Biochemist: The target is holo-ACP synthase from Paenibacillus: MIGVGTDIVNFSHLRAITLVQEDPFIQKTYTPNEIAQAISRPEPFYYYVTRFAGKEAVFKSLAISGEGVSLKEIEILNDAEGRPNVILHGEIAKRVLQSSCAQVKISLSYDTDYAVAFAIAADGRSI

The starting design is a 75-residue minibinder: DNVERLLRMSDEELRELVRRYAEKAGMSEREFRTAYNFLKFLVFKFRDNPDDVFMFRMFLYQFLGDDMADFLLRQ

How does it sit?

Structural biologist: These complexes are modelled and the binding outcomes predicted from them, with nothing measured. On the binder's third helix, F38 and F41 lie against target L14, while K45 pairs with target D7 and E56. Binder D52, in a loop, pairs with target K60. The fourth helix covers a hydrophobic surface including target F25, F52, F59 and L71.

Biochemist: Is it a worse binder after N49R?

Structural biologist: No, predicted binding is about the same, so the baseline stays. N49, in a loop, has no stable partner. Arginine makes a salt bridge to target D7 and a hydrogen bond to the backbone of target I8, without a clear benefit.

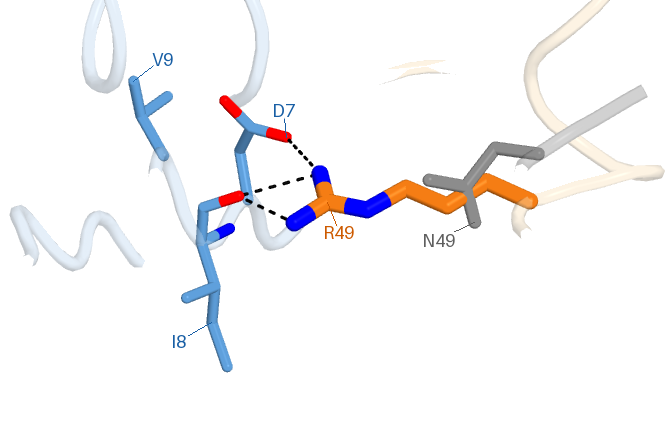
N49R near target D7, I8 and V9, with the old side chain gray, the new one orange and target residues blue. These views use one predicted model apiece and draw its polar contacts as dashes; the text follows the consensus of the predictions, so the two can differ.

Biochemist: Does E23R with F38I strengthen binding?

Structural biologist: No, it is expected to stay about level, and neither is kept. Position 23, on helix 2, has no lasting target contact either way. Isoleucine at 38 exchanges target L14 and I17 for F25, one hydrophobic contact site for another.

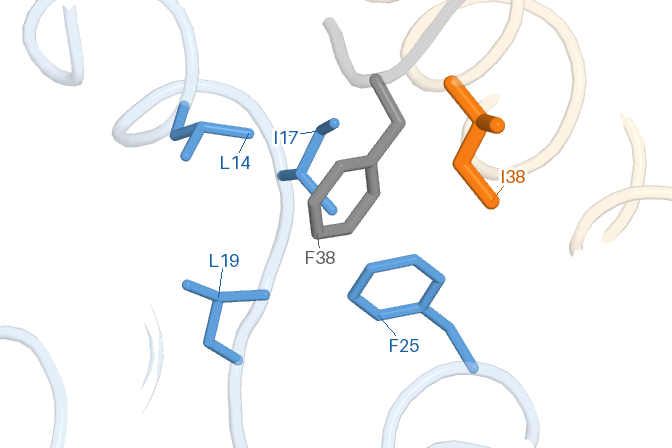
F38I beside target L14, I17 and F25.

Biochemist: Would F38D hurt the binder's grip?

Structural biologist: Yes, it should weaken in the prediction. No reliable pose emerges, but a carboxylate probably suits target L14 and I17 poorly, since burying charge is costly.

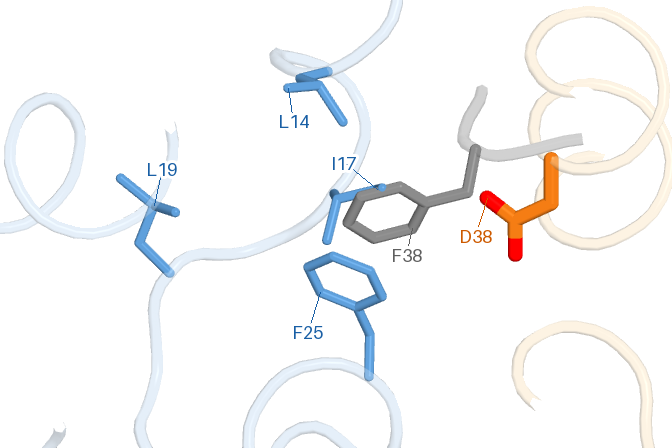
F38D beside target L14, I17 and F25.

Biochemist: Is the candidate with F38P, F44W and K45Q a worse binder?

Structural biologist: Yes, it is predicted to bind worse, and its placement is uncertain. Proline may disrupt helix 3, tryptophan adds bulk where F44 only grazes target N10 and H13, and glutamine lacks lysine's charge. Any could contribute.

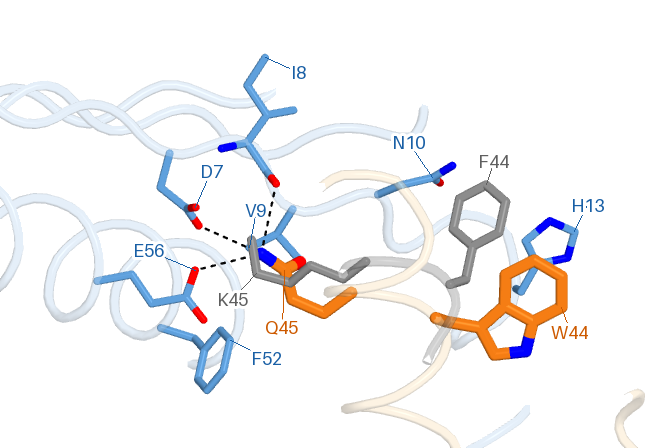
K45Q and F44W near target D7, N10, H13 and E56.

Biochemist: Do F44L, M58F and F63L strengthen binding?

Structural biologist: Yes, computed binding improves, making this the baseline. L44 now rests against target H13. On helix 4, F58 keeps methionine's contacts with target V69 and L71 and adds target F59 and G66. L63 retains target F25 but leaves F52. The broader packing at 58 may help, though the three changes share the credit.

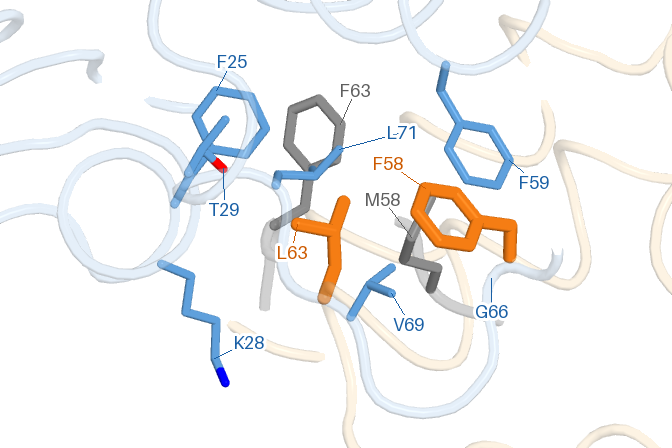
M58F and F63L among target F25, F59, G66, V69 and L71.

Biochemist: Would K45Y hurt its grip?

Structural biologist: Yes, modelled binding weakens. Tyrosine hydrogen-bonds to target D7 and the A53 backbone and lies against target V9, L14 and F52. That apparently cannot replace lysine's salt bridges to target D7 and E56.

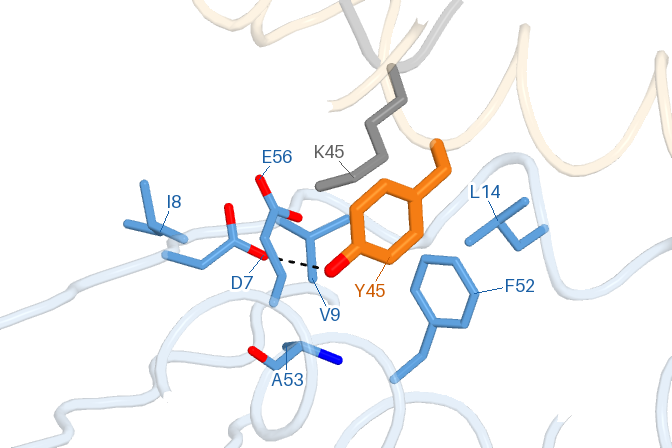
K45Y near target D7, V9, F52, A53 and E56.

Biochemist: Is it a worse binder after F41A and F58L?

Structural biologist: Yes, the prediction is worse. Alanine scarcely reaches target H13, L14 and I17, which F41 covers, and loses target F52. Leucine at 58 gives up target V69 and L71. Both changes reduce packing, the likely cause.

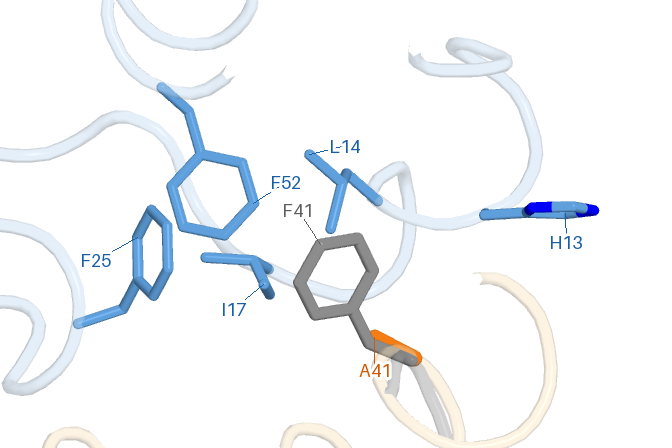
F41A facing target H13, L14, I17 and F52.

Biochemist: Does D52T strengthen binding?

Structural biologist: No, predicted binding gets weaker. Threonine removes a negative charge near target D7 and E56, but also the salt bridge to target K60. That attraction seems to outweigh the repulsion.

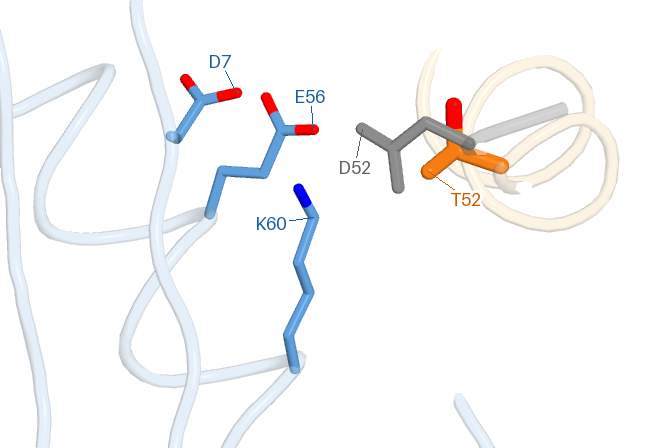
D52T near target D7, E56 and K60.

Biochemist: Would F41M with F59N loosen the grip?

Structural biologist: No, it is expected to hold steady, leaving the baseline unchanged. Methionine keeps target H13 and L14 but loses I17 and F52. Binder F59, on helix 4, lies against target F52, E56 and L71, whereas asparagine hydrogen-bonds to E56, perhaps offsetting the lost packing.

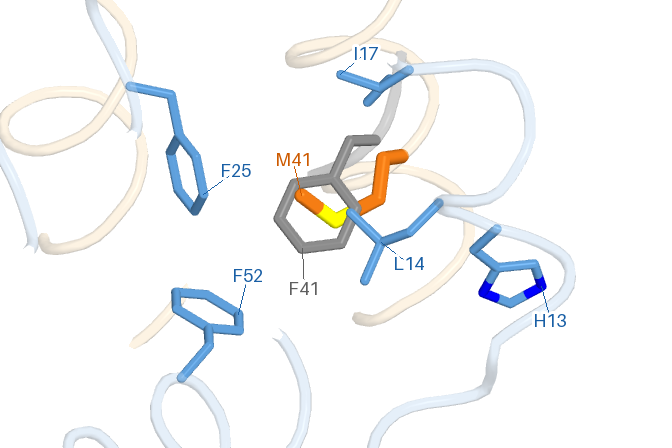
F41M facing target H13, L14, I17 and F52.

Biochemist: Is it a worse binder after K40D and N49R?

Structural biologist: No, it is predicted to bind better, and both are kept. K40, on helix 3, has no regular partner, while aspartate pairs with target R15, as binder D11 now does too. R49 again reaches target D7 and the I8 backbone. Since N49R alone is neutral in the starting design, K40D or the combination may be responsible.

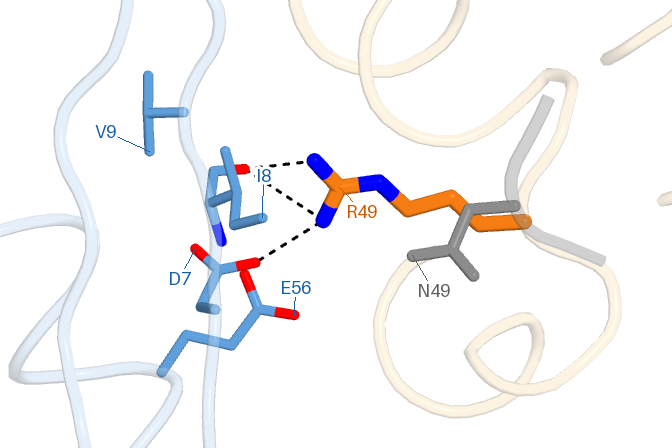
N49R near target D7, I8, V9 and E56.

Biochemist: Do F38I, D52E and F59L strengthen binding?

Structural biologist: No, computed binding is much the same, so the baseline stands. Of F38's current partners, target P24, F25 and K28, isoleucine keeps F25. Glutamate preserves the bridge to target K60, and leucine meets the same residues as binder F59.

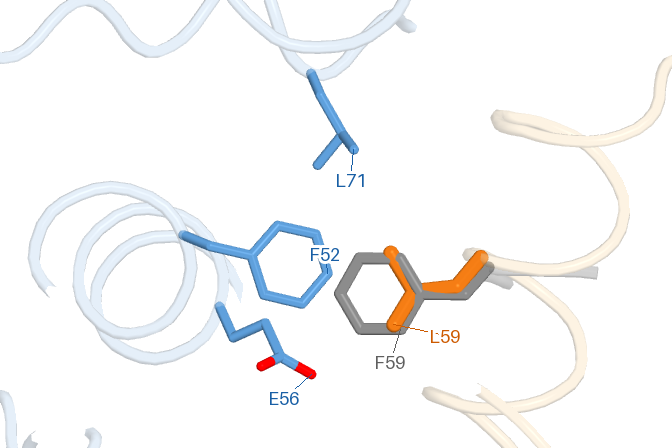
F59L beside target F52, E56 and L71.

Biochemist: Would K45S hurt the grip?

Structural biologist: Yes, predicted binding falls sharply, with no dependable pose. Serine is short and uncharged, so it presumably leaves target D7 and E56 without lysine's countercharge.

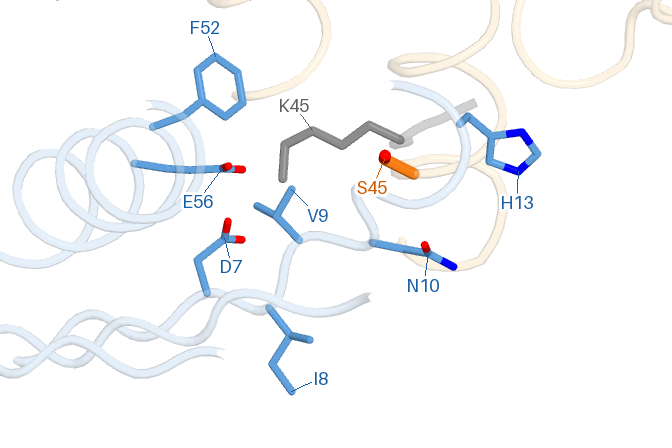
K45S near target D7, F52 and E56.

Biochemist: Is it a worse binder with F38Y, F59M and L63R?

Structural biologist: Yes, far worse in the prediction. Tyrosine adds a hydrogen bond to the target F25 backbone, methionine loses target E56, and R63 gains hydrogen bonds to target K28 and T29. Polar groups around the ring of target F25 may be costly, but no single change can be blamed.

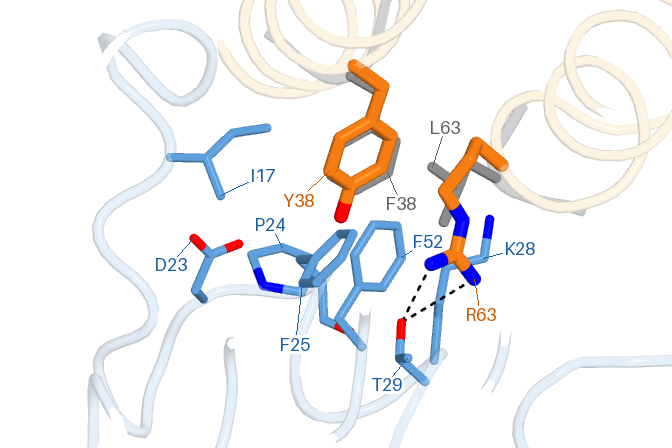
F38Y and L63R around target I17, F25, K28 and T29.

Biochemist: Does F59D strengthen binding?

Structural biologist: Yes, modelled binding strengthens, and this becomes the baseline. Aspartate gives up the ring's packing against target F52, E56 and L71, and sits near E56's like charge. Binder Q62 gains contact with target S70, and binder D52 is no longer close to target E56, but the contacts don't really explain the gain.

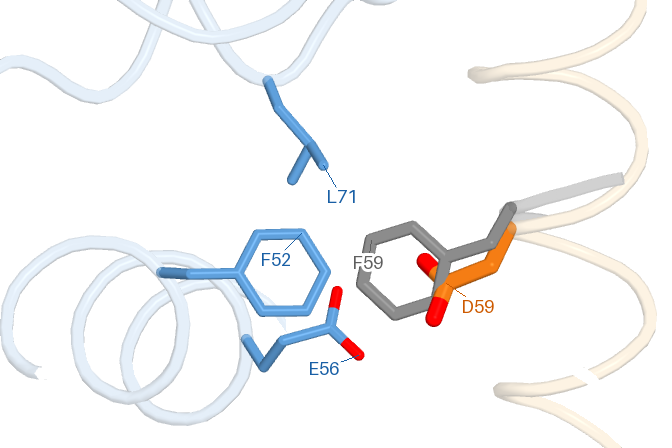
F59D beside target F52, E56 and L71.

Biochemist: Would N37D, F38R and L63I hurt the grip?

Structural biologist: Yes, a large loss is predicted. On helix 3, D37 loses asparagine's hydrogen bond to the target A16 backbone. R38 pairs with target D23 and I63 adds target F52, but binder D11 and D40 both release target R15, which may outweigh those gains.

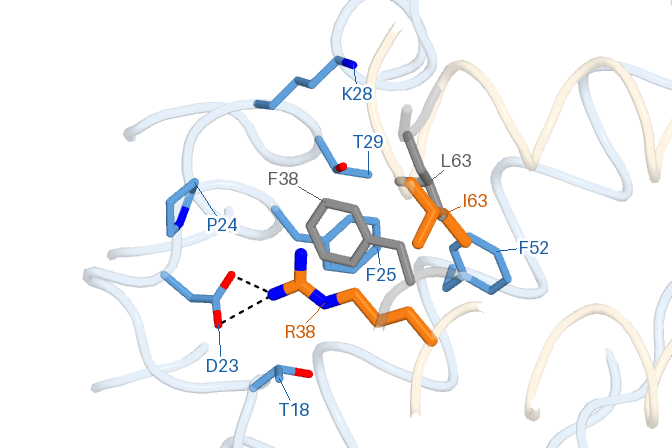
F38R and L63I around target D23, F25 and F52.

Biochemist: Is it a worse binder after D11N, N37A and D59G?

Structural biologist: Yes, computed binding is much weaker. N11, on helix 2, loses the bridge to target R15, and alanine loses the bond to target A16. Glycine makes no stable contact and may also loosen helix 4.

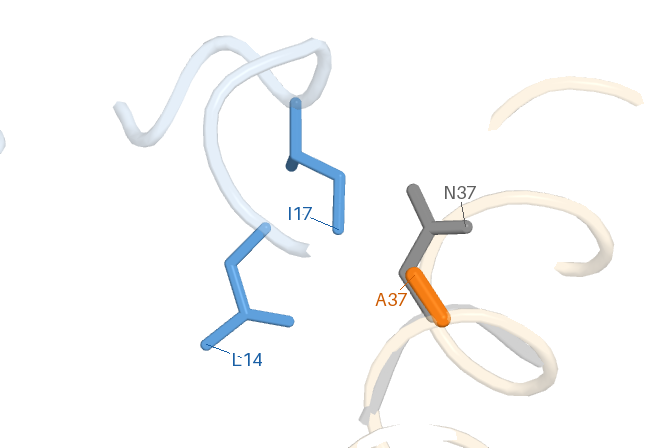
N37A near target L14 and I17, with the old binder laid onto the new pose.

Biochemist: Do N37S, R49A and D59E strengthen binding?

Structural biologist: No, predicted binding drops steeply, and the binder shifts. Serine meets target I17 instead of A16, and alanine abandons target D7 and I8. The longer glutamate reaches target F52 but puts its charge near both D7 and E56, plausibly adding repulsion.

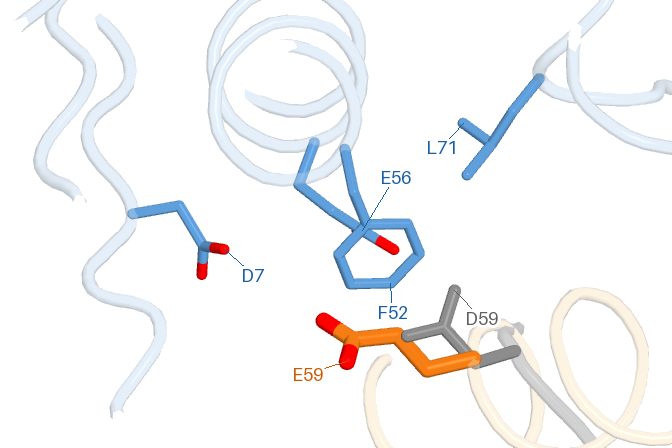
D59E near target D7, F52, E56 and L71.

Biochemist: Would K45E hurt the grip?

Structural biologist: Yes, it is expected to weaken greatly. Glutamate contacts target V9, N10 and H13 instead of bridging to D7 and E56, and the bridges to target R15 vanish too. As with tyrosine and serine, the missing positive charge is the likely problem.

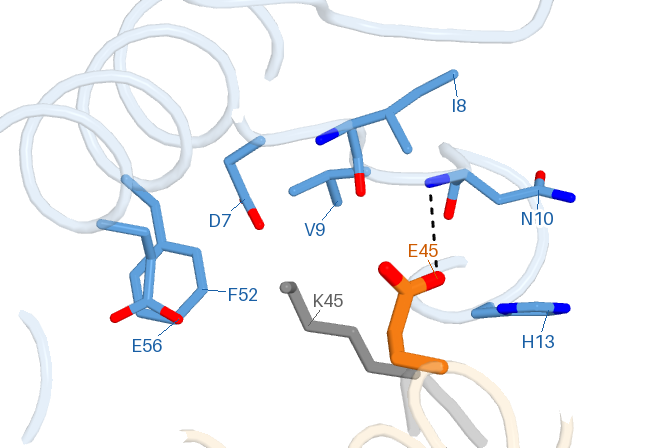
K45E near target D7, V9, N10, H13 and E56.

Biochemist: Is it a worse binder after L44I and F58Y?

Structural biologist: Yes, modelled binding is worse. Isoleucine keeps target H13 and R15, but tyrosine loses target V69 and L71, perhaps because its hydroxyl fits poorly there. Binder K45 also loses its bridge to target E56, and R49 its links to target D7 and I8.

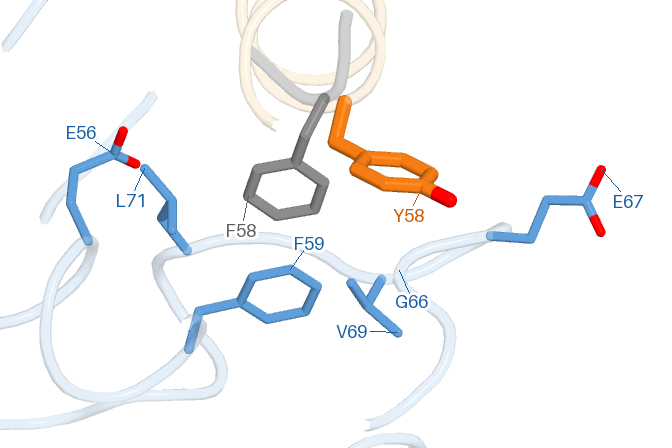
F58Y among target F59, G66, V69 and L71.

Biochemist: Which design comes out best?

Structural biologist: The one carrying K40D, F44L, N49R, M58F, F59D and F63L, predicted to bind far better than the start, with a confidently modelled interface: DNVERLLRMSDEELRELVRRYAEKAGMSEREFRTAYNFLDFLVLKFRDRPDDVFMFRFDLYQLLGDDMADFLLRQ

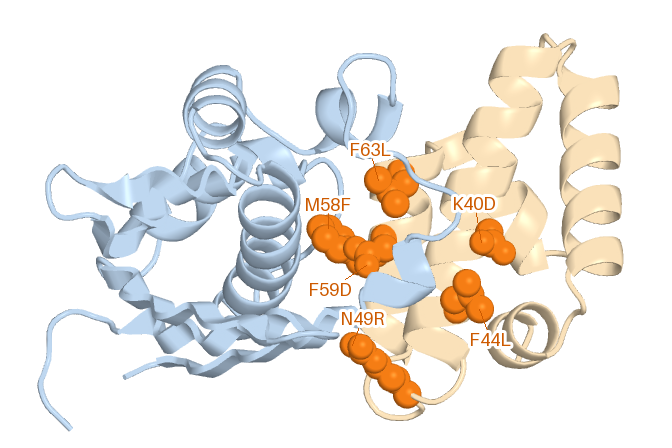
The final complex, with the target pale blue, the binder pale orange and side chains that differ from the start as orange spheres.

Biochemist: So what does this target want from a binder?

Structural biologist: The predictions favor matched charges around a hydrophobic core. Binder K45 is the clearest case, pairing with target D7 and E56, with R49 alongside. They favor an acid at 52 for target K60, acids at 11 and 40 for target R15, and probably N37 for the target A16 backbone.

The core calls for sizeable nonpolar side chains at binder 38, 41 and 63 around target F25, L44 against target H13, and F58 spanning target F59, V69 and L71. Binder position 59 needs no ring, and aspartate does best there for unclear reasons. The predictions argue against replacing K45, removing the acid at 52 or putting charge at 38 and, less certainly, against shrinking 41 and 58 together or breaking the bridges to target R15.